Student: The site centres on a phenylalanine in a loop of the target, the effector-associated domain EAD1-containing protein from Pseudomonadota. The binder is a 91-residue minibinder.

Target: MPPQDPWAALESALIEVYPFGPRDQEIWSRAGGDLSRLEFHSTGQAAWHSALRKLKQGGGGRSITFAALLKTALEDFSNHPILAAIQAP

Starting binder: EEEEEELTEEEYERKLEFFREFAERMRENYKEFAGADPAVLIKALREYAPELSKEQVAKYIYYRLQGKGVLSPEEMEKLKRRLEKALREED

What surrounds that phenylalanine?

Tutor: Target F20 sits among binder Y12, K15, L16 and F19 from helix 1, and A49 and L52 from a loop. Binder helix 4 lies against target E16, V17 and F77. All the structures and binding effects here are computed, and none is measured. Each step makes substitutions in the current lead and is compared with it.

Student: The first step is L16->D with A49->R. Binder L16 rests against target F20, R23 and D24, and binder A49 against F20. Is predicted binding tighter or looser?

Tutor: Much looser. No reliable bound arrangement emerges. Both substitutions put charge beside an aromatic ring, which probably spoils its nonpolar surroundings.

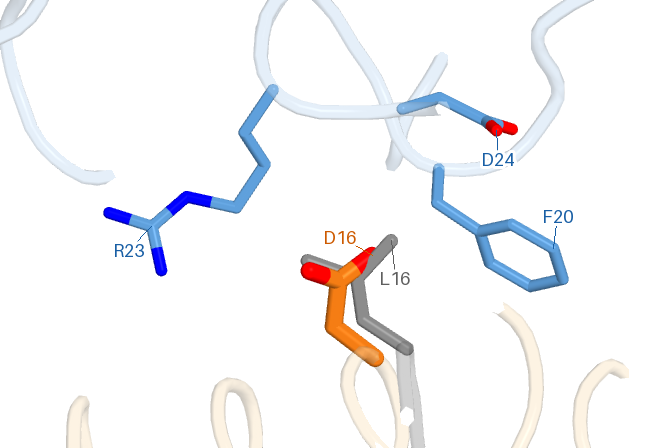
Binder L16->D near target F20, R23 and D24, with the old side chain gray, the new one orange and target residues blue, as in all close-ups. Here and below, any dashes link polar atoms that lie close in one sampled model; the text counts only contacts that most of the models share.

Student: Next come A49->E and L52->I. Both original residues touch target F20, and the leucine also reaches target P19. Does this reduce predicted binding?

Tutor: Yes, sharply, and the binder's placement is again uncertain. The charge may be unwelcome near the ring, or the branched isoleucine may fit poorly.

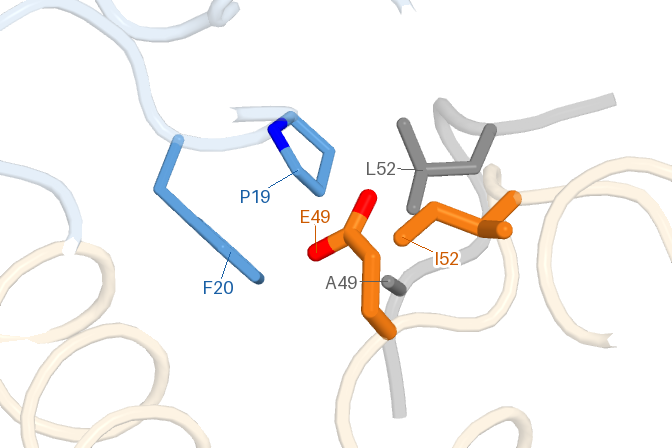
Binder L52->I and A49->E beside target P19 and F20.

Student: How does L16->R with F19->Y compare with the current lead in predicted affinity? Both replace neighbours of target F20.

Tutor: It falls far short, with no trustworthy docked structure. Added charge and a hydroxyl plausibly make the pocket too polar. The starting design remains the lead.

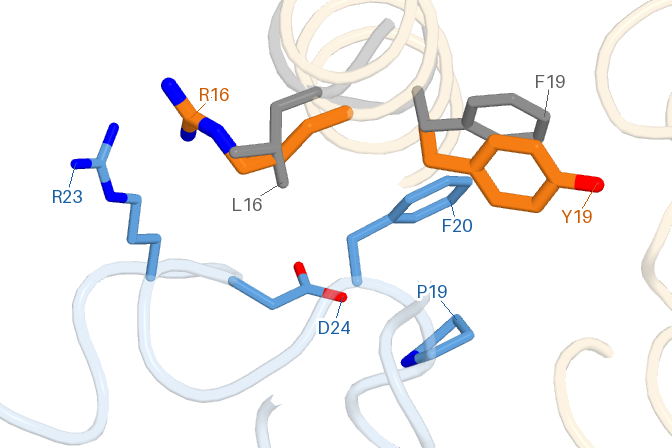
Binder L16->R and F19->Y near target P19, F20, R23 and D24.

Student: Now A23->R and R64->Q. Binder A23 has no lasting contact. Binder R64 forms a salt bridge with target D24, hydrogen-bonds to the target V17 backbone and touches target Q25. Tighter or looser in the model?

Tutor: Tighter, and both substitutions are carried forward. The new binder R23 takes over the bridge to D24 and lies against Q25. Binder Q64 keeps the backbone bond, adds one to Q25 and touches target F77. Binder Y12 also gains target R23, and binder Y63 gains target P81. The pair seems to divide the old arginine's work usefully, so neither gets sole credit.

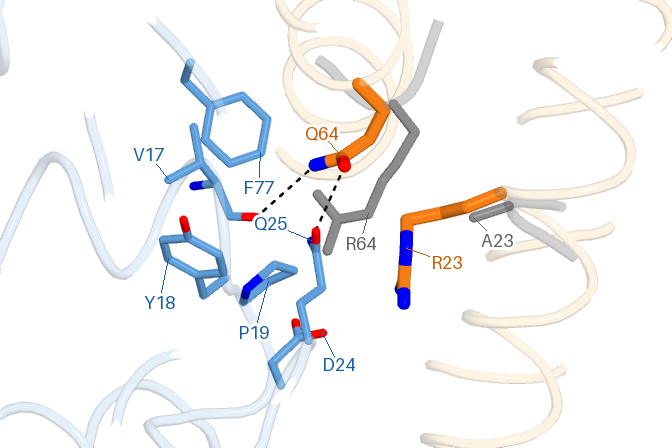
Binder R64->Q and A23->R with target V17, Y18, P19, D24, Q25 and F77.

Student: Binder E5, in the opening loop, grazes target F40 and S42, while Q66, in helix 4, leans on target N79. Do E5->I and Q66->R weaken predicted binding?

Tutor: Yes, they weaken it. Binder I5 has no stable contact, while R66 keeps touching N79 and adds a hydrogen bond to its backbone. The contacts don't explain the loss.

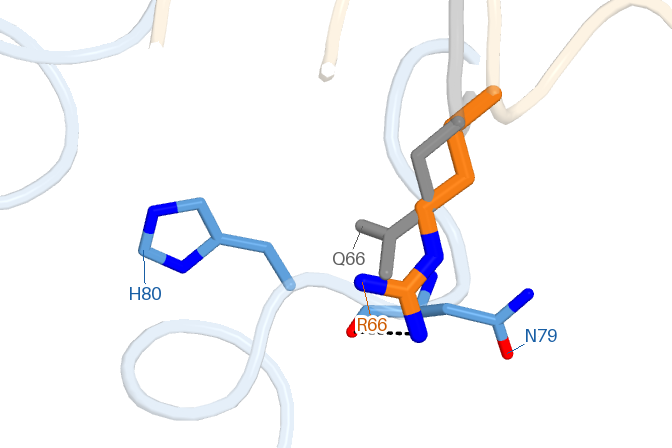
Binder Q66->R beside target N79 and H80.

Student: Where does L7->I with L16->P stand in predicted affinity? Binder L7 only brushes target F40 and S42, whereas L16 covers target F20, R23 and D24.

Tutor: Far below the current lead, and the complex cannot be modelled with confidence. Proline lacks the backbone hydrogen a helix needs, so it may distort helix 1 as well as remove the leucine's cover.

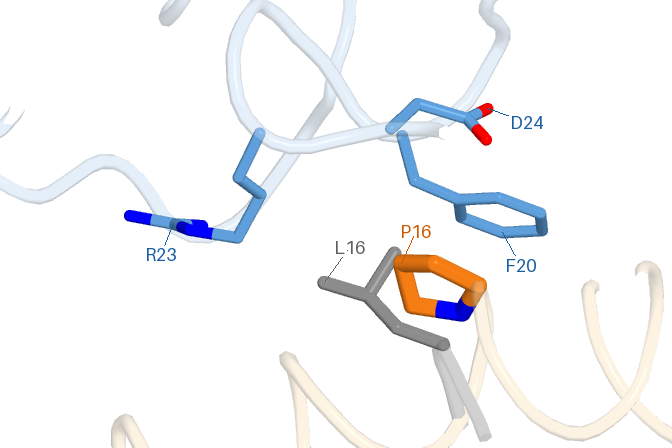
Binder L16->P near target F20, R23 and D24.

Student: Take E5->D and E13->L. Binder E5 is peripheral, but E13, in helix 1, forms a salt bridge with target R23. Is the prediction tighter or looser?

Tutor: Neither, really, so the lead stays. Binder D5 holds no contact and L13 just skims that arginine. The bridge looks dispensable, perhaps because binder E9 also pairs with target R23.

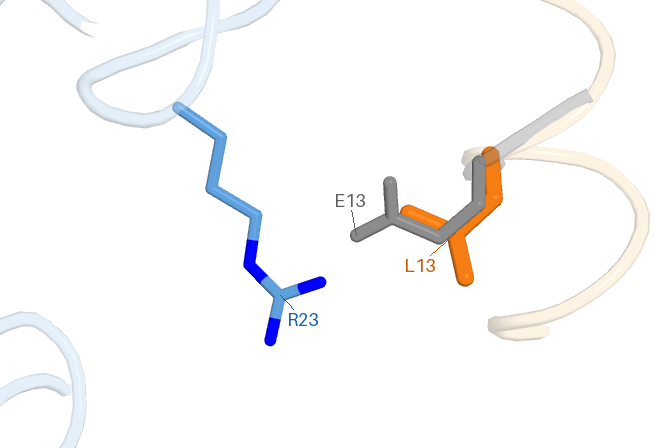
Binder E13->L beside target R23.

Student: Do L52->I and K68->Y lower the expected affinity? Binder L52 meets target P19 and F20, and K68, in helix 4, grazes target D76.

Tutor: Yes, they lower it. Binder I52 keeps the leucine's partners, Y68 finds none, and binder Y63 loses target F77. Helix 4 may sit less snugly, though either substitution could be responsible.

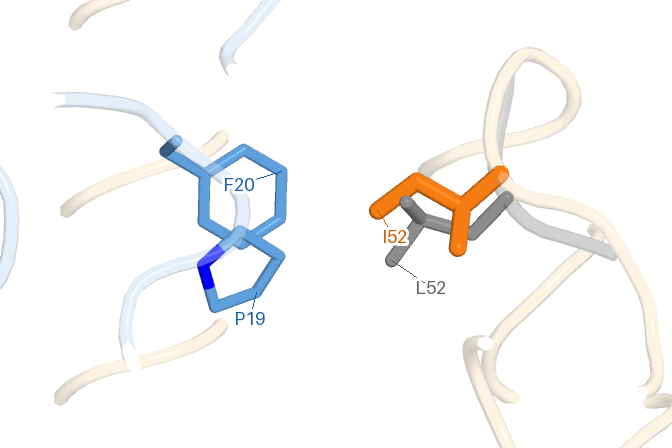
Binder L52->I beside target P19 and F20.

Student: Binder Y12 hydrogen-bonds to the target F20 backbone and touches target F20, R23 and F40. Binder Y63 spans target V17, F77, H80 and P81. How do Y12->I and Y63->I fare in the prediction?

Tutor: They fall far short of the current lead. Binder I12 reaches only target F40 and S42, and I63 only target E16, V17 and H80. Binder L52 also loses F20, and Q64 its bond to target Q25. Isoleucine probably cannot replace the reach of these rings or the hydrogen bond from position 12.

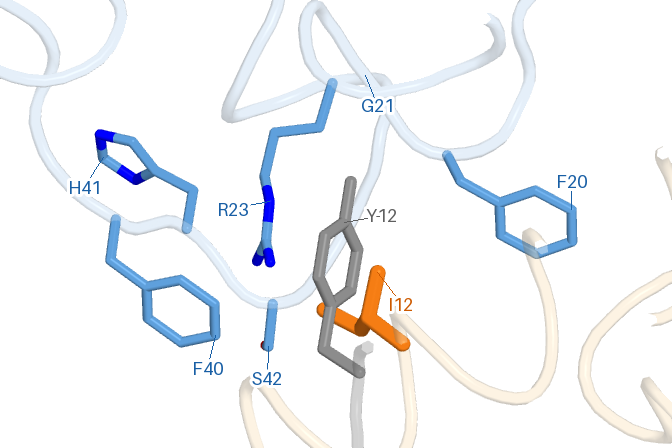
Binder Y12->I with target F20, G21, R23, F40, H41 and S42.

Student: What about E5->D, at the fringe near target F40 and S42, with Y60->I, where the binder's tyrosine lies against target P19? Tighter or looser, as computed?

Tutor: Looser. Binder D5 makes no contact and I60 still meets P19, but binder Q64 loses target F77 and its bond to the target V17 backbone. Since E5->D appears in an earlier neutral pair, suspicion falls on removing the ring, which may help seat helix 4.

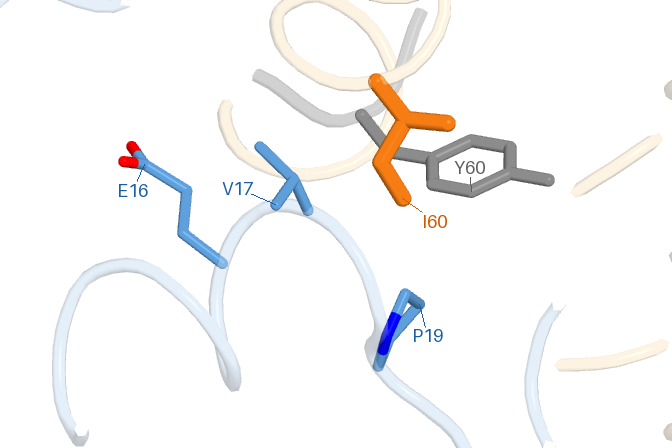
Binder Y60->I near target E16, V17 and P19.

Student: Binder E13 pairs with target R23, while the binder's own R23 pairs with target D24 and touches target Q25. Do E13->R and R23->Y reduce modelled binding?

Tutor: Yes, greatly. Binder R13 puts positive charge near target R23, and binder Y23 hydrogen-bonds to Q25 but gives up the D24 bridge. Binder Y12 loses its packing with target F20 and R23, and binder L16 loses D24. Repulsion and the missing bridge probably combine.

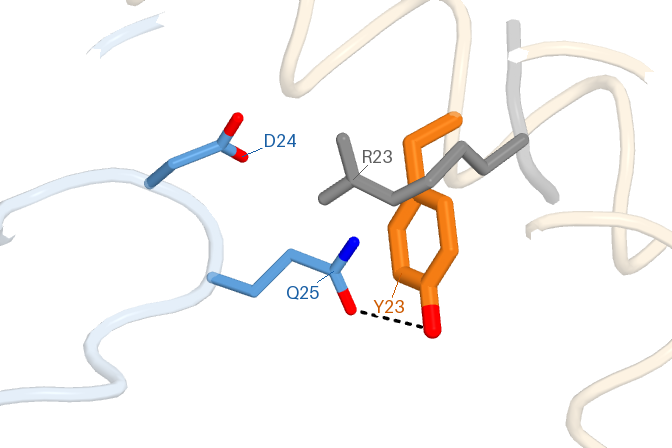
Binder R23->Y beside target D24 and Q25.

Student: How does E5->V with Q64->N compare in predicted affinity? Binder E5 skims target F40 and S42, and Q64 touches target F77 and hydrogen-bonds to target Q25 and the V17 backbone.

Tutor: It trails the current lead. Binder V5 has no lasting partner, and N64 keeps F77 without the hydrogen bonds. Asparagine is a carbon shorter, so its amide probably cannot reach.

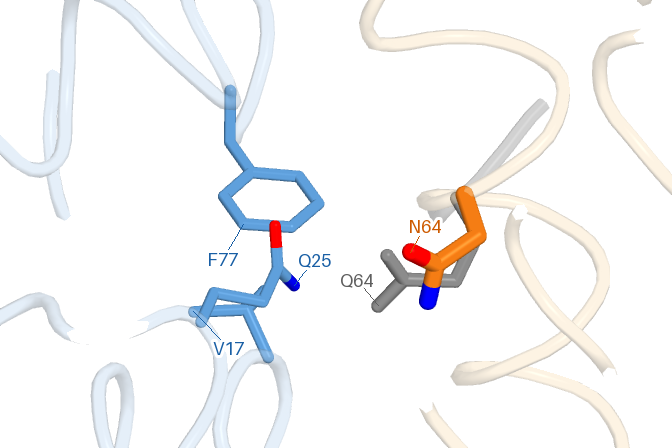
Binder Q64->N with target V17, Q25 and F77.

Student: Next are E1->S and G67->A. Binder E1 has no regular partner, and G67, in helix 4, scarcely meets target D76 and F77. Is binding expected to be tighter or looser?

Tutor: Tighter, and this becomes the current lead. Binder S1 stays off the interface, while A67 rests against F77. Its methyl group plausibly fills a gap, and alanine favors a helix more than glycine does, though neither substitution is tested alone.

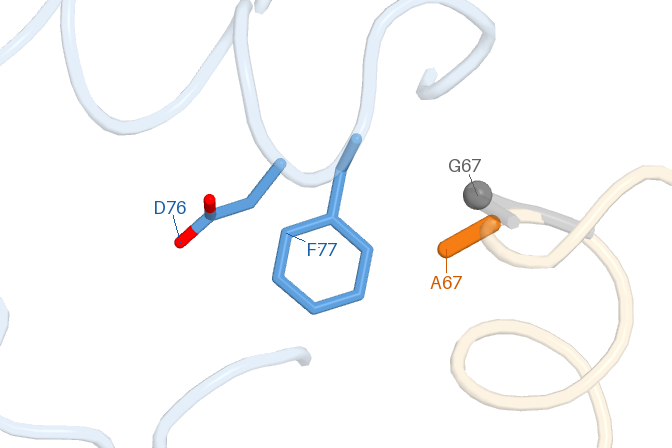
Binder G67->A beside target D76 and F77.

Student: Do L16->R and E51->Q cost any predicted binding? Binder L16 contacts target F20, R23 and D24, and E51, in a loop, brushes F20.

Tutor: Yes, they do. Binder Q51 still brushes F20, and R16 keeps the leucine's partners while bonding to the target R23 backbone. Binder Y12 trades target R23 for T43 and a backbone bond to G44. Binder R23 swaps its target D24 bridge for a bond to Q25, and binder A49 loses F20. The long, charged arginine seems to unsettle its neighbours.

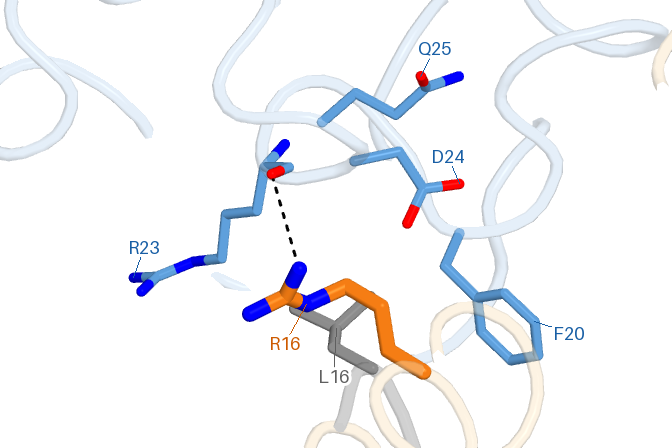
Binder L16->R with target F20, R23, D24 and Q25.

Student: And L16->R with K15->S, where the binder's lysine also lies against target F20? How does predicted affinity compare?

Tutor: It is far below the current lead. Binder S15 and R16 both touch F20, but position 16 loses target R23 and D24, and binder L52 loses F20. The larger drop suggests that the lysine's long carbon chain helps enclose the ring.

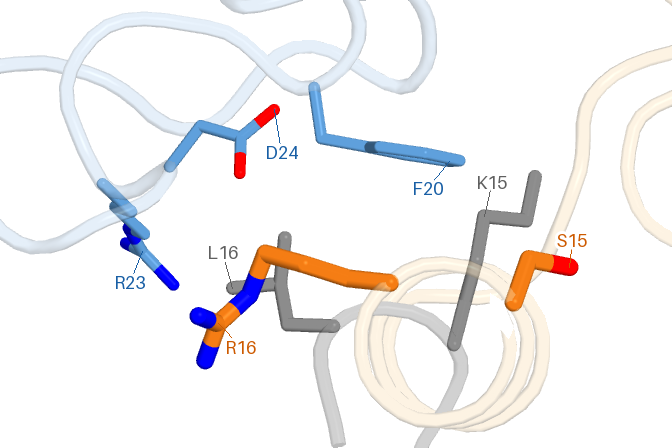
Binder L16->R and K15->S near target F20, R23 and D24.

Student: Binder E9 forms a salt bridge with target R23 and touches target F40. Binder Q64 now bonds to the target V17 backbone and touches target F77. Tighter or looser predicted binding after E9->T and Q64->L?

Tutor: Looser. Binder T9 loses the bridge and only grazes F40, L64 keeps F77 but cannot make the hydrogen bond, and binder L16 slips off target R23. Either lost polar interaction could matter.

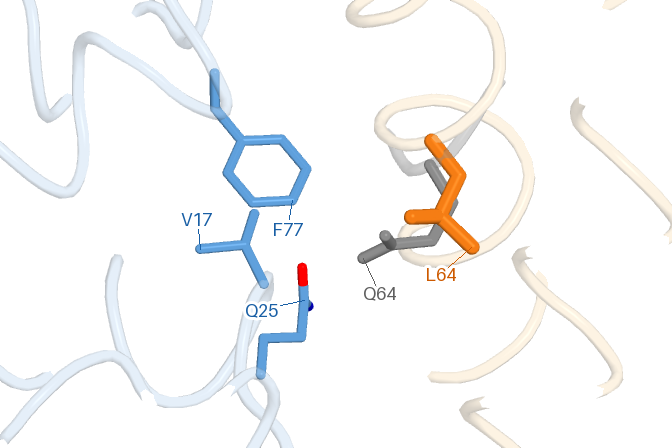
Binder Q64->L with target V17, Q25 and F77.

Student: Do R20->D and K78->E reduce computed binding? Neither binder residue, in helices 1 and 5 respectively, has a persistent target contact.

Tutor: No, binding holds, and the lead is unchanged. Binder E78 stays clear of the target. Binder D20 brings negative charge near target D24 without evident cost, perhaps because binder R23 offsets it.

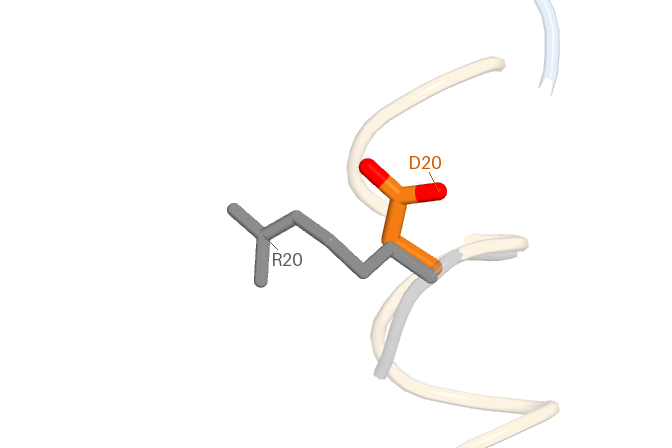
Binder R20->D, with no target residue close enough to be drawn.

Student: How do L7->Y and R23->H compare in expected affinity? Binder L7 skims target F40 and S42, and binder R23 pairs with target D24 and rests on target Q25.

Tutor: They fall far short of the current lead. Binder Y7 remains marginal, and H23 hydrogen-bonds to Q25 without bridging to D24. Histidine is shorter and mostly uncharged, so, as with tyrosine here, the missing bridge is the likely cause.

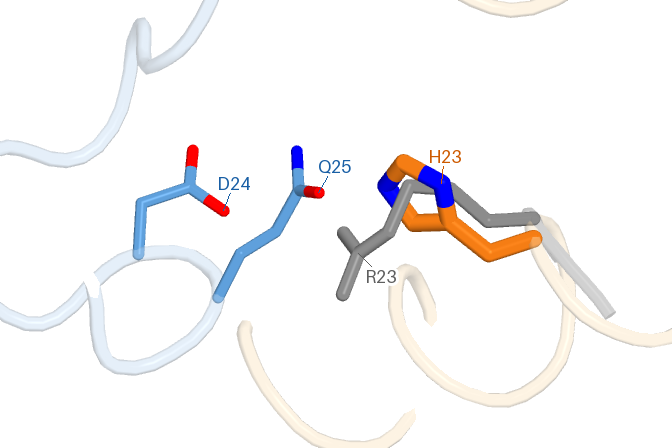
Binder R23->H beside target D24 and Q25.

Student: Binder E13 has its salt bridge to target R23, and binder F19 lies against target F20. Tighter or looser in the model after E13->N and F19->L?

Tutor: Looser. Binder N13 hydrogen-bonds to target R23 and L19 still touches F20, but binder Y12 loses target R23. Since leucine at 13 is tolerated earlier, losing the aromatic ring at 19 is the likelier cause.

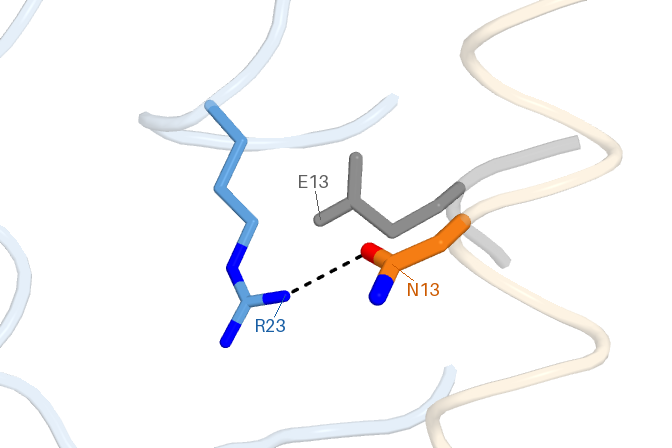
Binder E13->N beside target R23.

Student: Which design comes out best overall?

Tutor: The one carrying A23->R, R64->Q, E1->S and G67->A. It is predicted to bind far better than the start, with a confidently modelled interface.

Final binder: SEEEEELTEEEYERKLEFFREFRERMRENYKEFAGADPAVLIKALREYAPELSKEQVAKYIYYQLQAKGVLSPEEMEKLKRRLEKALREED

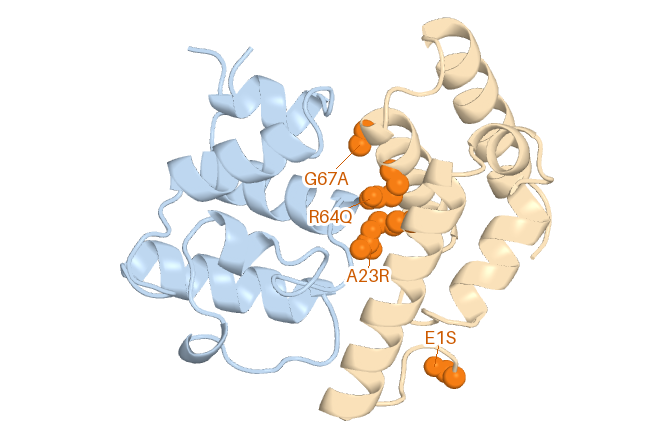
The final complex, with the target pale blue, the binder pale orange and side chains that differ from the start as orange spheres.

Student: So what does this target want from a binder?

Tutor: With the caution that every substitution comes in a pair, the predictions favor a largely nonpolar enclosure for target F20. Binder Y12, L16, F19, A49, L52 and the carbon chain of K15 provide it, with Y12 also bonding to the target's backbone.

They favor complementary charges alongside: arginine at binder 23 for target D24, and glutamate at binder 9 for target R23, with the one at 13 more expendable. On helix 4, they favor tyrosines at 60 and 63 against target P19 and the patch from V17 to F77 and P81. Glutamine at 64 reaches the V17 backbone, and alanine at 67 meets F77.

They weigh against charge or proline at binder 16, charge at 49, positive charge at 13, replacing the arginine at 23, and shrinking the aromatic rings or the side chains at 15 and 64.